Side-chain swaps in a minibinder against ComEA

An aspartate, set in a helix between a valine and a tyrosine, marks the site considered here on competence protein ComEA from Deinococcus. The binder is a helical miniprotein of 63 residues.

Target sequence: MKSVPVRLLLAAALFAAPALTPALAQSSPAKPAAMSTMKVKKVNINTATLAQLQTIPGVGPKIAAEIVDYRPYNNLAKFRKEIGKYVKSAQLEKMVPYITLK

Starting binder sequence: SVRAMVRAVDELPDDVSIDELLRMARRVRIMKERAAGDARDVRTLERLRRRLFRRAFRKYAAA

The two are predicted to dock like this:
Amino acid sequence: MKSVPVRLLLAAALFAAPALTPALAQSSPAKPAAMSTMKVKKVNINTATLAQLQTIPGVGPKIAAEIVDYRPYNNLAKFRKEIGKYVKSAQLEKMVPYITLK
Amino acid sequence: SVRAMVRAVDELPDDVSIDELLRMARRVRIMKERAAGDARDVRTLERLRRRLFRRAFRKYAAA
């Protein structure tokens, strides 16, 4: 039994020590420290380009064009109302964390 | 009229700006909303709107 080697802990790998089956090449925590603090990058739906809009999950060329068509947006309710015509509500709500109006 | 809008879109030059394509697409959407009682016109205008969007995206991706 002798000690399983230490935790080769990568900060993101919080599971590094739950079981005594260590010794795995750490592939899942490939994120540098700077990336571990990444915040969701929000896209301004009033000003973003078509390419920037498509960085939002679930937004392809058609949805990006719809977003531009209904500008301006004074609130998220308009976004939900107008873009919700083209996207299922579960997918629409997944977009919202990536959106800002400012 | 719907035929006139289709013709106007067909006559847009190949170097039309993305902004002009999107302005035309908005005009098509307004016509579609006014035509809501005519399913054939609505389908025609929706296809036209999708064509304008595709052109605009293609021009943007090529830039």
């Amino acid at each position: 039994m002798k000690s399983v080697p230490v935790r080769l802990l990568l900060a993101a790998a919080l599971f590094a020590a739950p079981a005594l089956t260590p010794a795995l090449a750490q592939s899942s925590p490939a994120k540098p420290a700077a990336m571990s603090t990444m915040k969701v990058k929000k896209v301004n739906i009033n000003t973003a380009t078509l390419a920037q809009l498509q960085t939002i999950p679930g937004v392809g060329p058609k949805i990006a064009a719809e977003i531009v068509d209904y500008r301006p947006y004074n609130n998220l309710a308009k976004f939900r109302k107008e873009i919700g015509k083209y996207v299922k509500s579960a997918q629409l709500e997944k977009m919202v964390p990536y959106i800002t109006l400012k | 009229s719907v035929r006139a809008m289709v013709r106007a879109v067909d006559e847009l030059p190949d170097d039309v700006s993305i902004d002009e394509l999107l302005r035309m697409a908005r005009r098509v959407r307004i016509m579609k909303e006014r035509a809501a009682g005519d399913a054939r016109d609505v389908r025609t205008l929706e296809r036209l709107r999708r064509r304008l969007f595709r052109r605009a995206f293609r021009k943007y991706a090529a830039a």

Every structure, and every verdict on whether a swap strengthens, weakens or preserves binding, is computed rather than measured. Each mutant is made from the best design so far, called the current lead, and is compared with it. The starting binder, which is the first lead, cannot be placed on the target with confidence.

1. Problem: R49L replaces an arginine in binder helix 3 whose contacts are unknown. Is this mutant likely to gain or lose affinity? Solution: It is predicted to lose affinity, and Arg49 stays. Neither design docks reliably, so contacts cannot explain the loss.

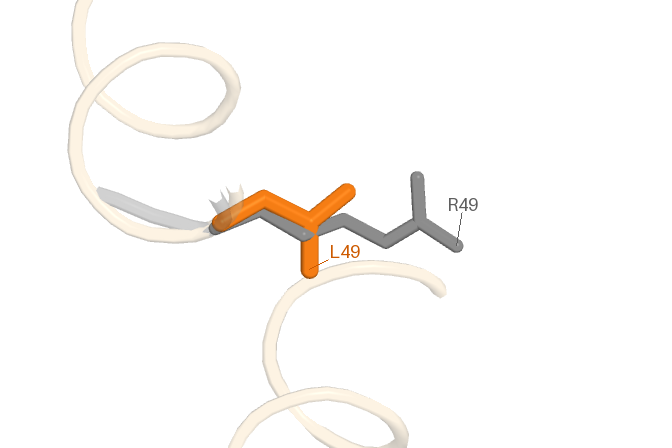
R49L is shown with the old binder laid onto the new pose, the old side chain gray and the new one orange; target residues, blue in other close-ups, are too distant to draw. Here and below, any dashes link polar atoms that lie close in one sampled model; the text follows the consensus of the predictions, so the two can differ.

2. Problem: I18V/L22M changes two hydrophobic residues in binder helix 2, neither with known contacts. What does it do to binding? Solution: It enhances predicted binding and becomes the current lead. A credible pose appears, with Met22 against target Ala65 and Val68, and Val18 just grazing target Leu50. Flexible methionine may suit this nonpolar patch, but the mutant does not separate the two swaps.

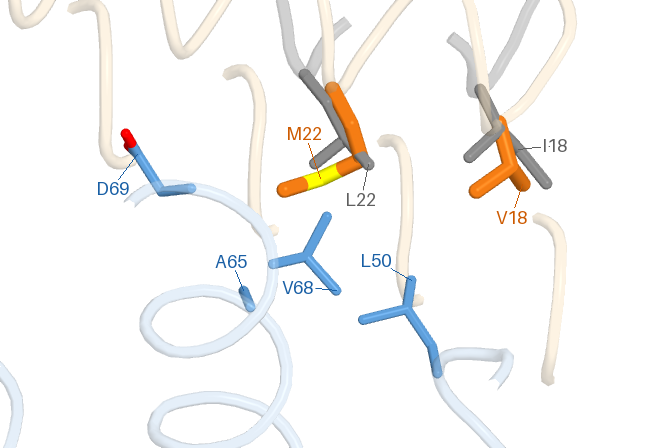
I18V/L22M is shown with target Leu50, Ala65, Val68 and Asp69.

3. Problem: R50K alters a helix 3 arginine that has no stable contact with the target. Does it favour or disfavour binding? Solution: It is predicted to do neither, and Arg50 stays. Lysine keeps the charge and likewise finds no lasting partner.

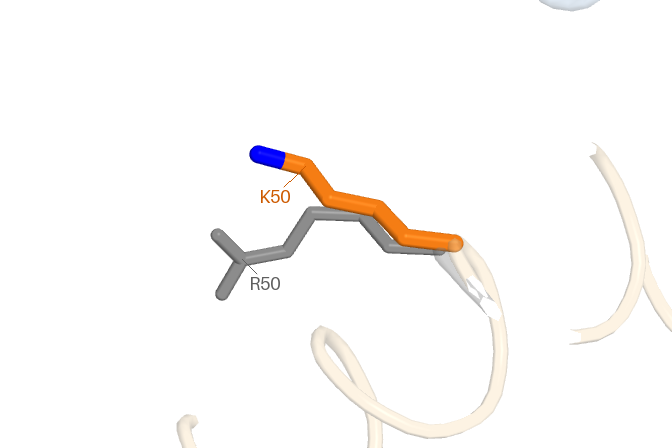
R50K is shown with no target residue near enough to draw.

4. Problem: R29L/F57W changes Arg29 in helix 2 and Phe57 in helix 3. Arg29 lies against target Asp69 and Tyr70, with a salt bridge and a backbone hydrogen bond to Asp69, while Phe57 rests on target Pro61. Is affinity likely to rise or fall? Solution: Predicted affinity falls sharply, and both swaps are dropped. No reliable pose remains. Losing the salt bridge or crowding the proline could each be responsible.

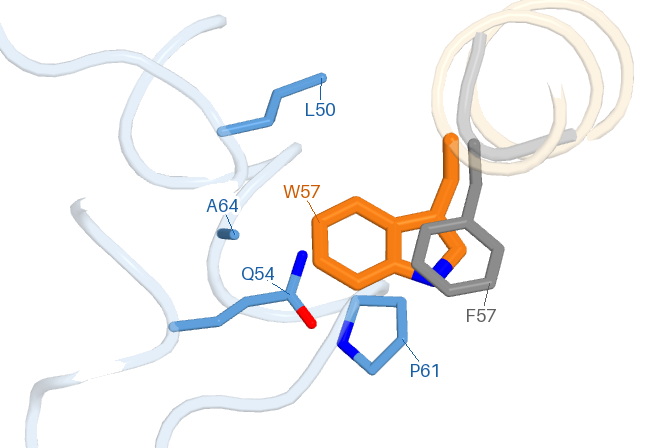
F57W is laid onto the earlier pose beside target Leu50, Gln54, Pro61 and Ala64.

5. Problem: R26K replaces a helix 2 arginine that hydrogen-bonds to the backbone of target Val68 and Asp69. Explain its effect on binding. Solution: Modelled binding improves, and Lys26 joins the current lead. It bonds instead to the backbone of target Arg71, in a loop. The shorter side chain may place its positive charge more comfortably there.

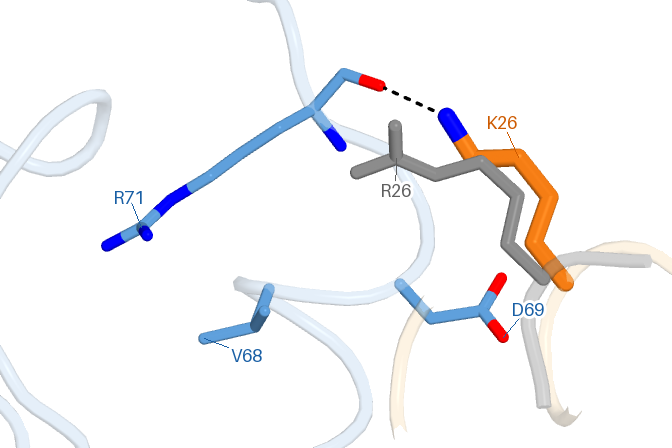
R26K is shown with target Val68, Asp69 and Arg71.

6. Problem: Y60D replaces a helix 3 tyrosine that leans on target Thr49 and Leu50 and hydrogen-bonds to the Leu50 backbone. Is binding favoured or disfavoured? Solution: It is strongly favoured in the prediction, and Asp60 is carried forward. Asp60 still touches target Leu50 but bonds to the backbone of Ala51. These residues begin a target helix, where free backbone NH groups probably welcome a carboxylate.

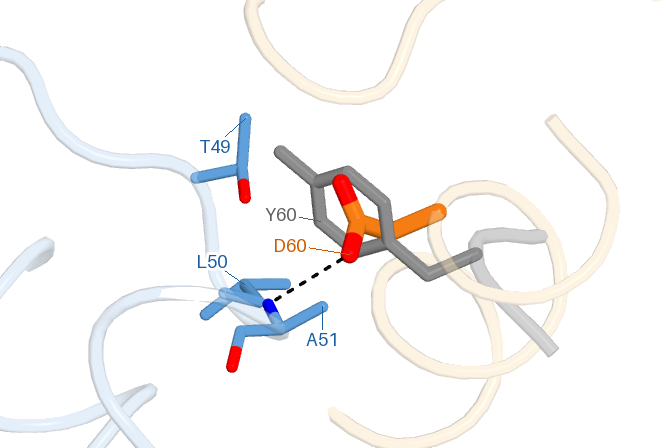
Y60D is shown with target Thr49, Leu50 and Ala51.

7. Problem: F53M replaces a helix 3 phenylalanine seated on target Ala65 and Glu66. Assess whether affinity is gained or lost. Solution: A large loss is predicted, so Phe53 stays. The mutant has no dependable pose, which suggests that hydrophobicity alone cannot replace the broad, rigid ring.

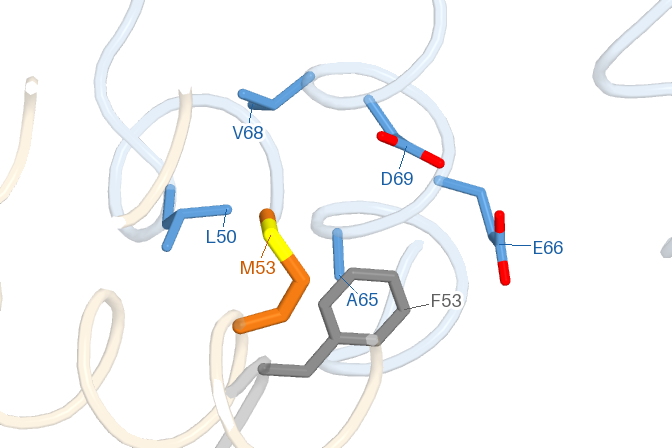
F53M is shown with target Leu50, Ala65, Glu66, Val68 and Asp69.

8. Problem: R29E reverses the charge of the helix 2 arginine that touches target Asp69 and Tyr70 and forms a salt bridge with Asp69. What happens to binding? Solution: Computed binding is severely impaired, and Arg29 stays. The binder no longer docks convincingly. Glutamate probably forfeits arginine's particular fit and also repels the aspartate.

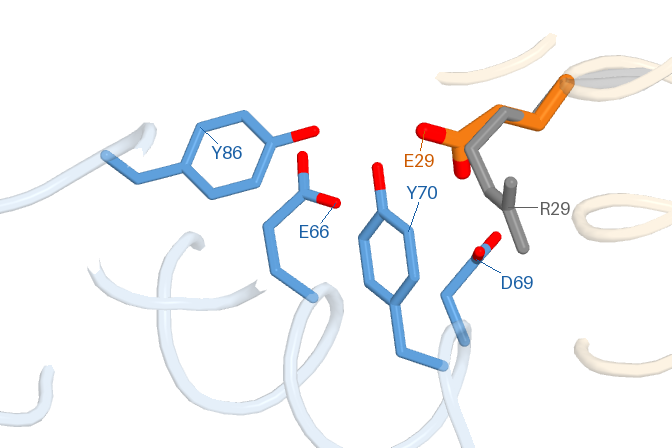
R29E is laid onto the earlier pose beside target Glu66, Asp69, Tyr70 and Tyr86.

9. Problem: F53D puts aspartate in place of the helix 3 ring covering target Ala65 and Glu66. Does this help or hinder binding? Solution: It greatly hinders predicted binding and is discarded. No trustworthy pose emerges. As with methionine, the missing ring is a likely cause, perhaps compounded by a negative charge beside target Glu66.

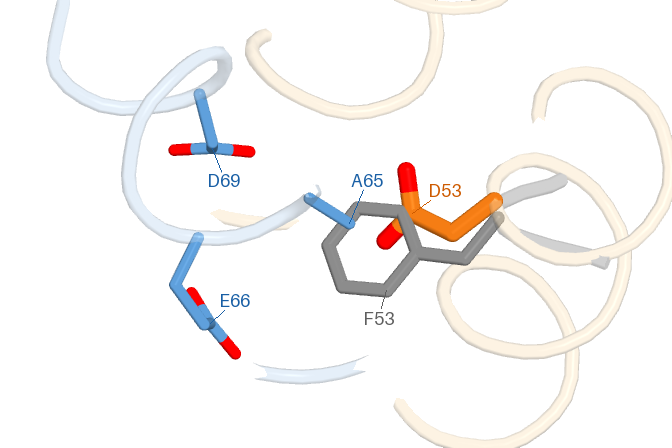
F53D is laid onto the earlier pose beside target Ala65, Glu66 and Asp69.

10. Problem: M24L changes a helix 2 methionine with no persistent target contact. Is the mutant likely to gain or lose affinity? Solution: Likely neither; predicted affinity holds, and Met24 stays. Leucine does not engage the target either, which probably explains the indifference.

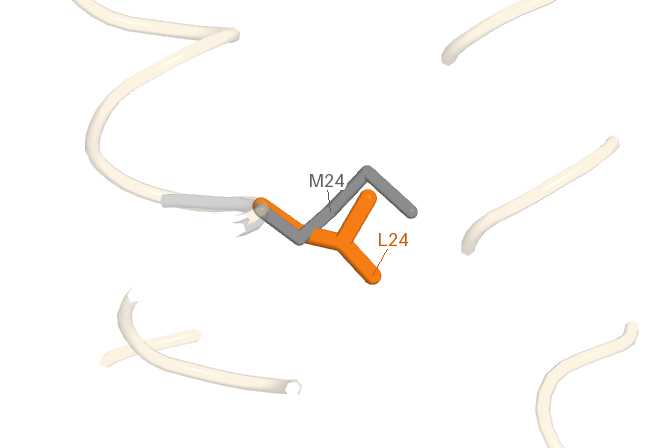
M24L is shown with no target residue near enough to draw.

11. Problem: F57V shrinks a helix 3 residue now lying against target Gln54 and Pro61. What does it do to binding? Solution: It enhances modelled binding, and Val57 enters the current lead. Valine keeps only the Pro61 contact. Elsewhere, binder Lys26 gains a hydrogen bond to the backbone of target Asp69, and binder Arg50 meets target Lys62 and forms a salt bridge with Glu66. Binder Arg49 is no longer near the like charge of Lys62. The smaller side chain may let the whole binder settle more favourably.

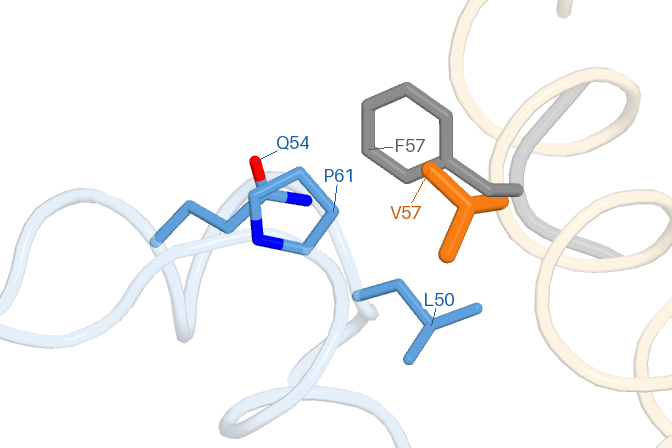
F57V is shown with target Leu50, Gln54 and Pro61.

12. Problem: R49M replaces the helix 3 arginine that now forms salt bridges with target Glu66 and Asp69. Comment on whether it favours or disfavours binding. Solution: It strongly disfavours predicted binding, so Arg49 stays. The pose becomes uncertain, probably because methionine, though long, has no charge to offer these acids.

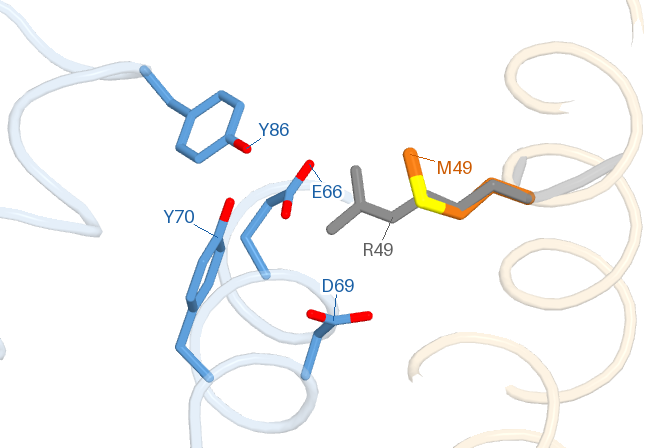
R49M is laid onto the earlier pose beside target Glu66, Asp69, Tyr70 and Tyr86.

13. Problem: R29E is tried on the lead carrying Val57. Here Arg29 touches target Asp69 and Tyr70, holding Asp69 by both a salt bridge and a backbone hydrogen bond. Should affinity rise or fall? Solution: It is computed to fall steeply, and Arg29 stays. Again no reliable pose is found, consistent with an acid being a poor partner for Asp69.

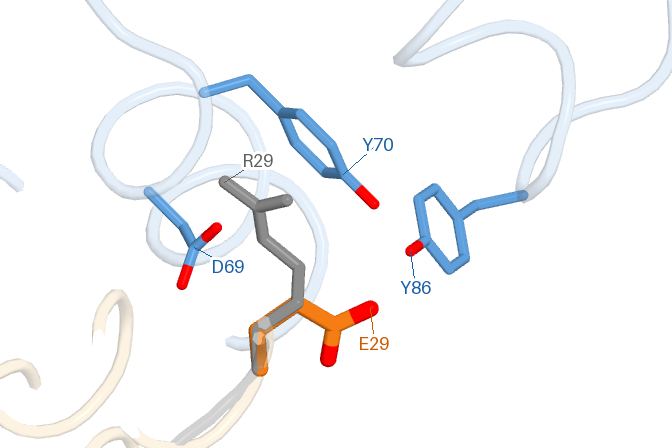
R29E is laid onto the earlier pose beside target Asp69, Tyr70 and Tyr86.

14. Problem: K26Y/R49E changes two basic residues. Lys26 in helix 2 touches target Asp69 and bonds to its backbone and that of Arg71, while Arg49 in helix 3 pairs with target Glu66 and Asp69. How does binding respond? Solution: Predicted binding is badly impaired, and neither swap is kept. The binder cannot be placed with confidence. Glu49 may repel the target's acids and Tyr26 may lose the backbone bonds, but their effects cannot be separated.

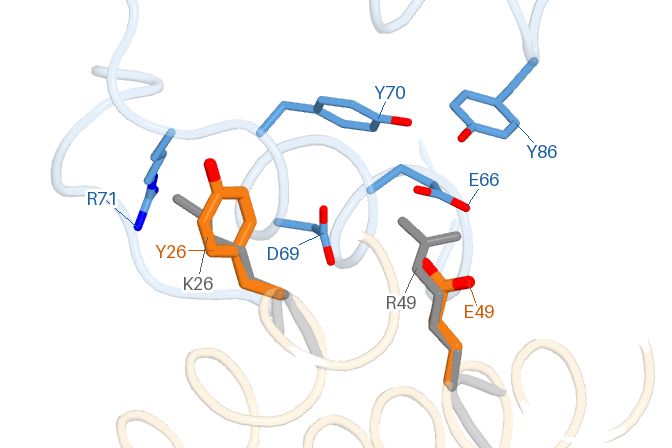
K26Y/R49E is laid onto the earlier pose beside target Glu66, Asp69, Tyr70, Arg71 and Tyr86.

15. Problem: R29K puts lysine in place of the helix 2 arginine engaging target Asp69 and Tyr70. Does it favour or disfavour binding? Solution: It heavily disfavours modelled binding, and Arg29 stays. Lysine makes the same kinds of contact, salt bridge included. However, binder Lys26 lets go of target Asp69, and binder Arg50 stops resting on target Lys62. Arginine's reach and flat guanidinium group may position the binder in a way charge alone cannot, though the contacts only partly explain so large a loss.

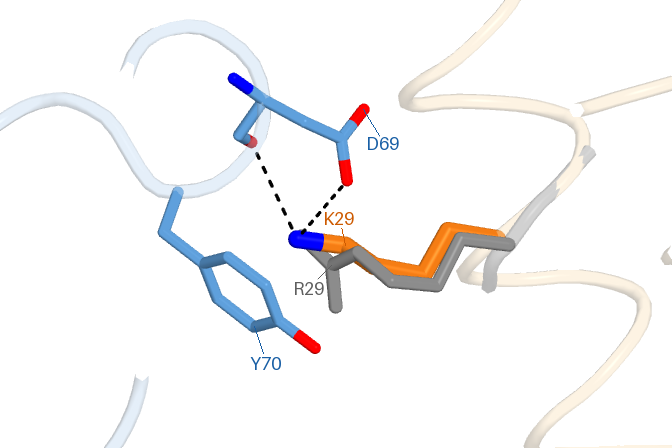
R29K is shown with target Asp69 and Tyr70.

16. Problem: M22L restores the original leucine in helix 2, where methionine spans target Ala65, Val68 and Asp69. Is affinity likely to be gained or lost? Solution: A loss is predicted, and Met22 stays. Leucine touches target Leu50 and Val68 instead, while binder Lys26 and Arg50 lose the same contacts as in R29K. Unbranched methionine seems to fit better along the target helix.

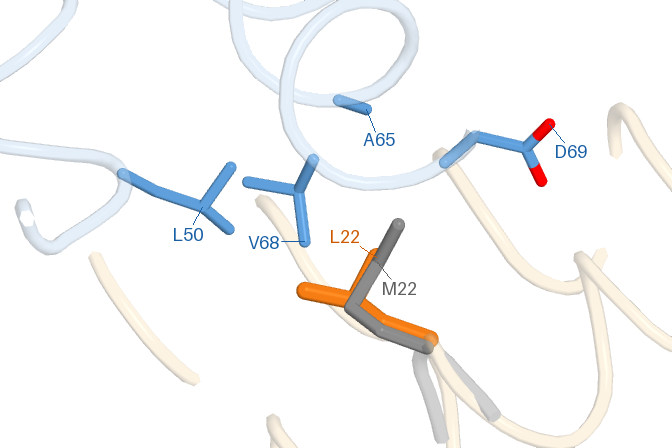
M22L is shown with target Leu50, Ala65, Val68 and Asp69.

17. Problem: R50H replaces a helix 3 arginine that forms a salt bridge with target Glu66 but lies against the positively charged target Lys62. What does it do to binding? Solution: Predicted binding is about unchanged, and Arg50 stays. Histidine still touches Lys62. Losing the salt bridge and relieving the repulsion may roughly cancel.

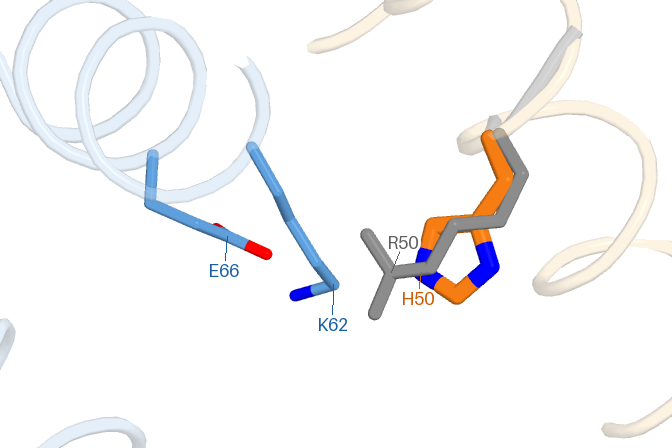
R50H is shown with target Lys62 and Glu66.

18. Problem: K26D/A56Y replaces the helix 2 lysine bonded to the backbone of target Asp69 and Arg71, and a helix 3 alanine that only brushes target Leu50. Is binding favoured or disfavoured? Solution: It is predicted to be strongly disfavoured, and both swaps are dropped. No convincing pose survives. Asp26 may repel target Asp69, or Tyr56 may be too bulky; neither effect is isolated.

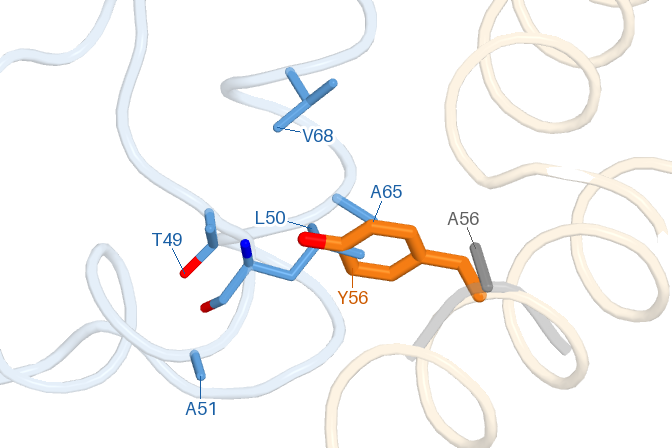
A56Y is laid onto the earlier pose beside target Thr49, Leu50, Ala51, Ala65 and Val68.

The best design overall is mutant 11, which carries I18V/L22M/R26K/F57V/Y60D. It is predicted to bind far better than the starting binder, and its interface is modelled with confidence.

Final binder sequence: SVRAMVRAVDELPDDVSVDELMRMAKRVRIMKERAAGDARDVRTLERLRRRLFRRAVRKDAAA

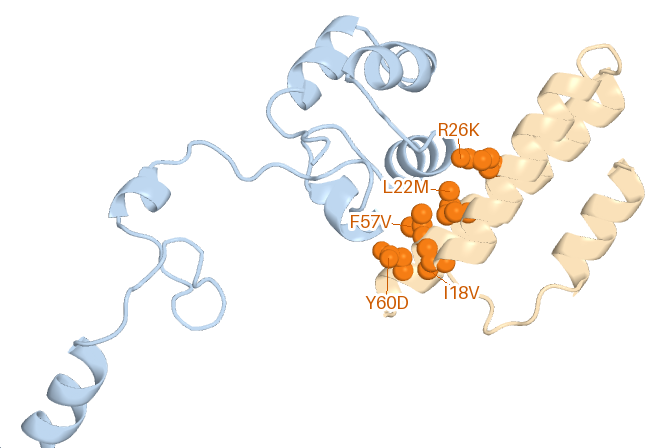
The whole final complex is shown with the target pale blue, the binder pale orange and the side chains that differ from the start as orange spheres.

The predictions favour a binder that surrounds target Asp69 and Glu66 with positive side chains. Binder position 29 needs arginine, for which even lysine is a poor substitute. Arginine at 49 bridges both acids, and lysine does better than arginine at 26, where it bonds to the target backbone.

Beside this charged cluster, they favour methionine at binder position 22 over target Ala65 and Val68, phenylalanine at 53 across target Ala65, Glu66 and Asp69, and a compact valine at 57 on target Pro61. Aspartate at 60 suits the start of the target helix at Leu50 and Ala51. Binder positions 24 and 50 tolerate the swaps tried.

The predictions argue against removing the charge at binder position 49, the ring at 53 or the arginine at 29, and against placing acids opposite the target's acids. Bulky aromatics at 56 or 57 also call for caution, although Tyr56 and Trp57 are tested only alongside other swaps.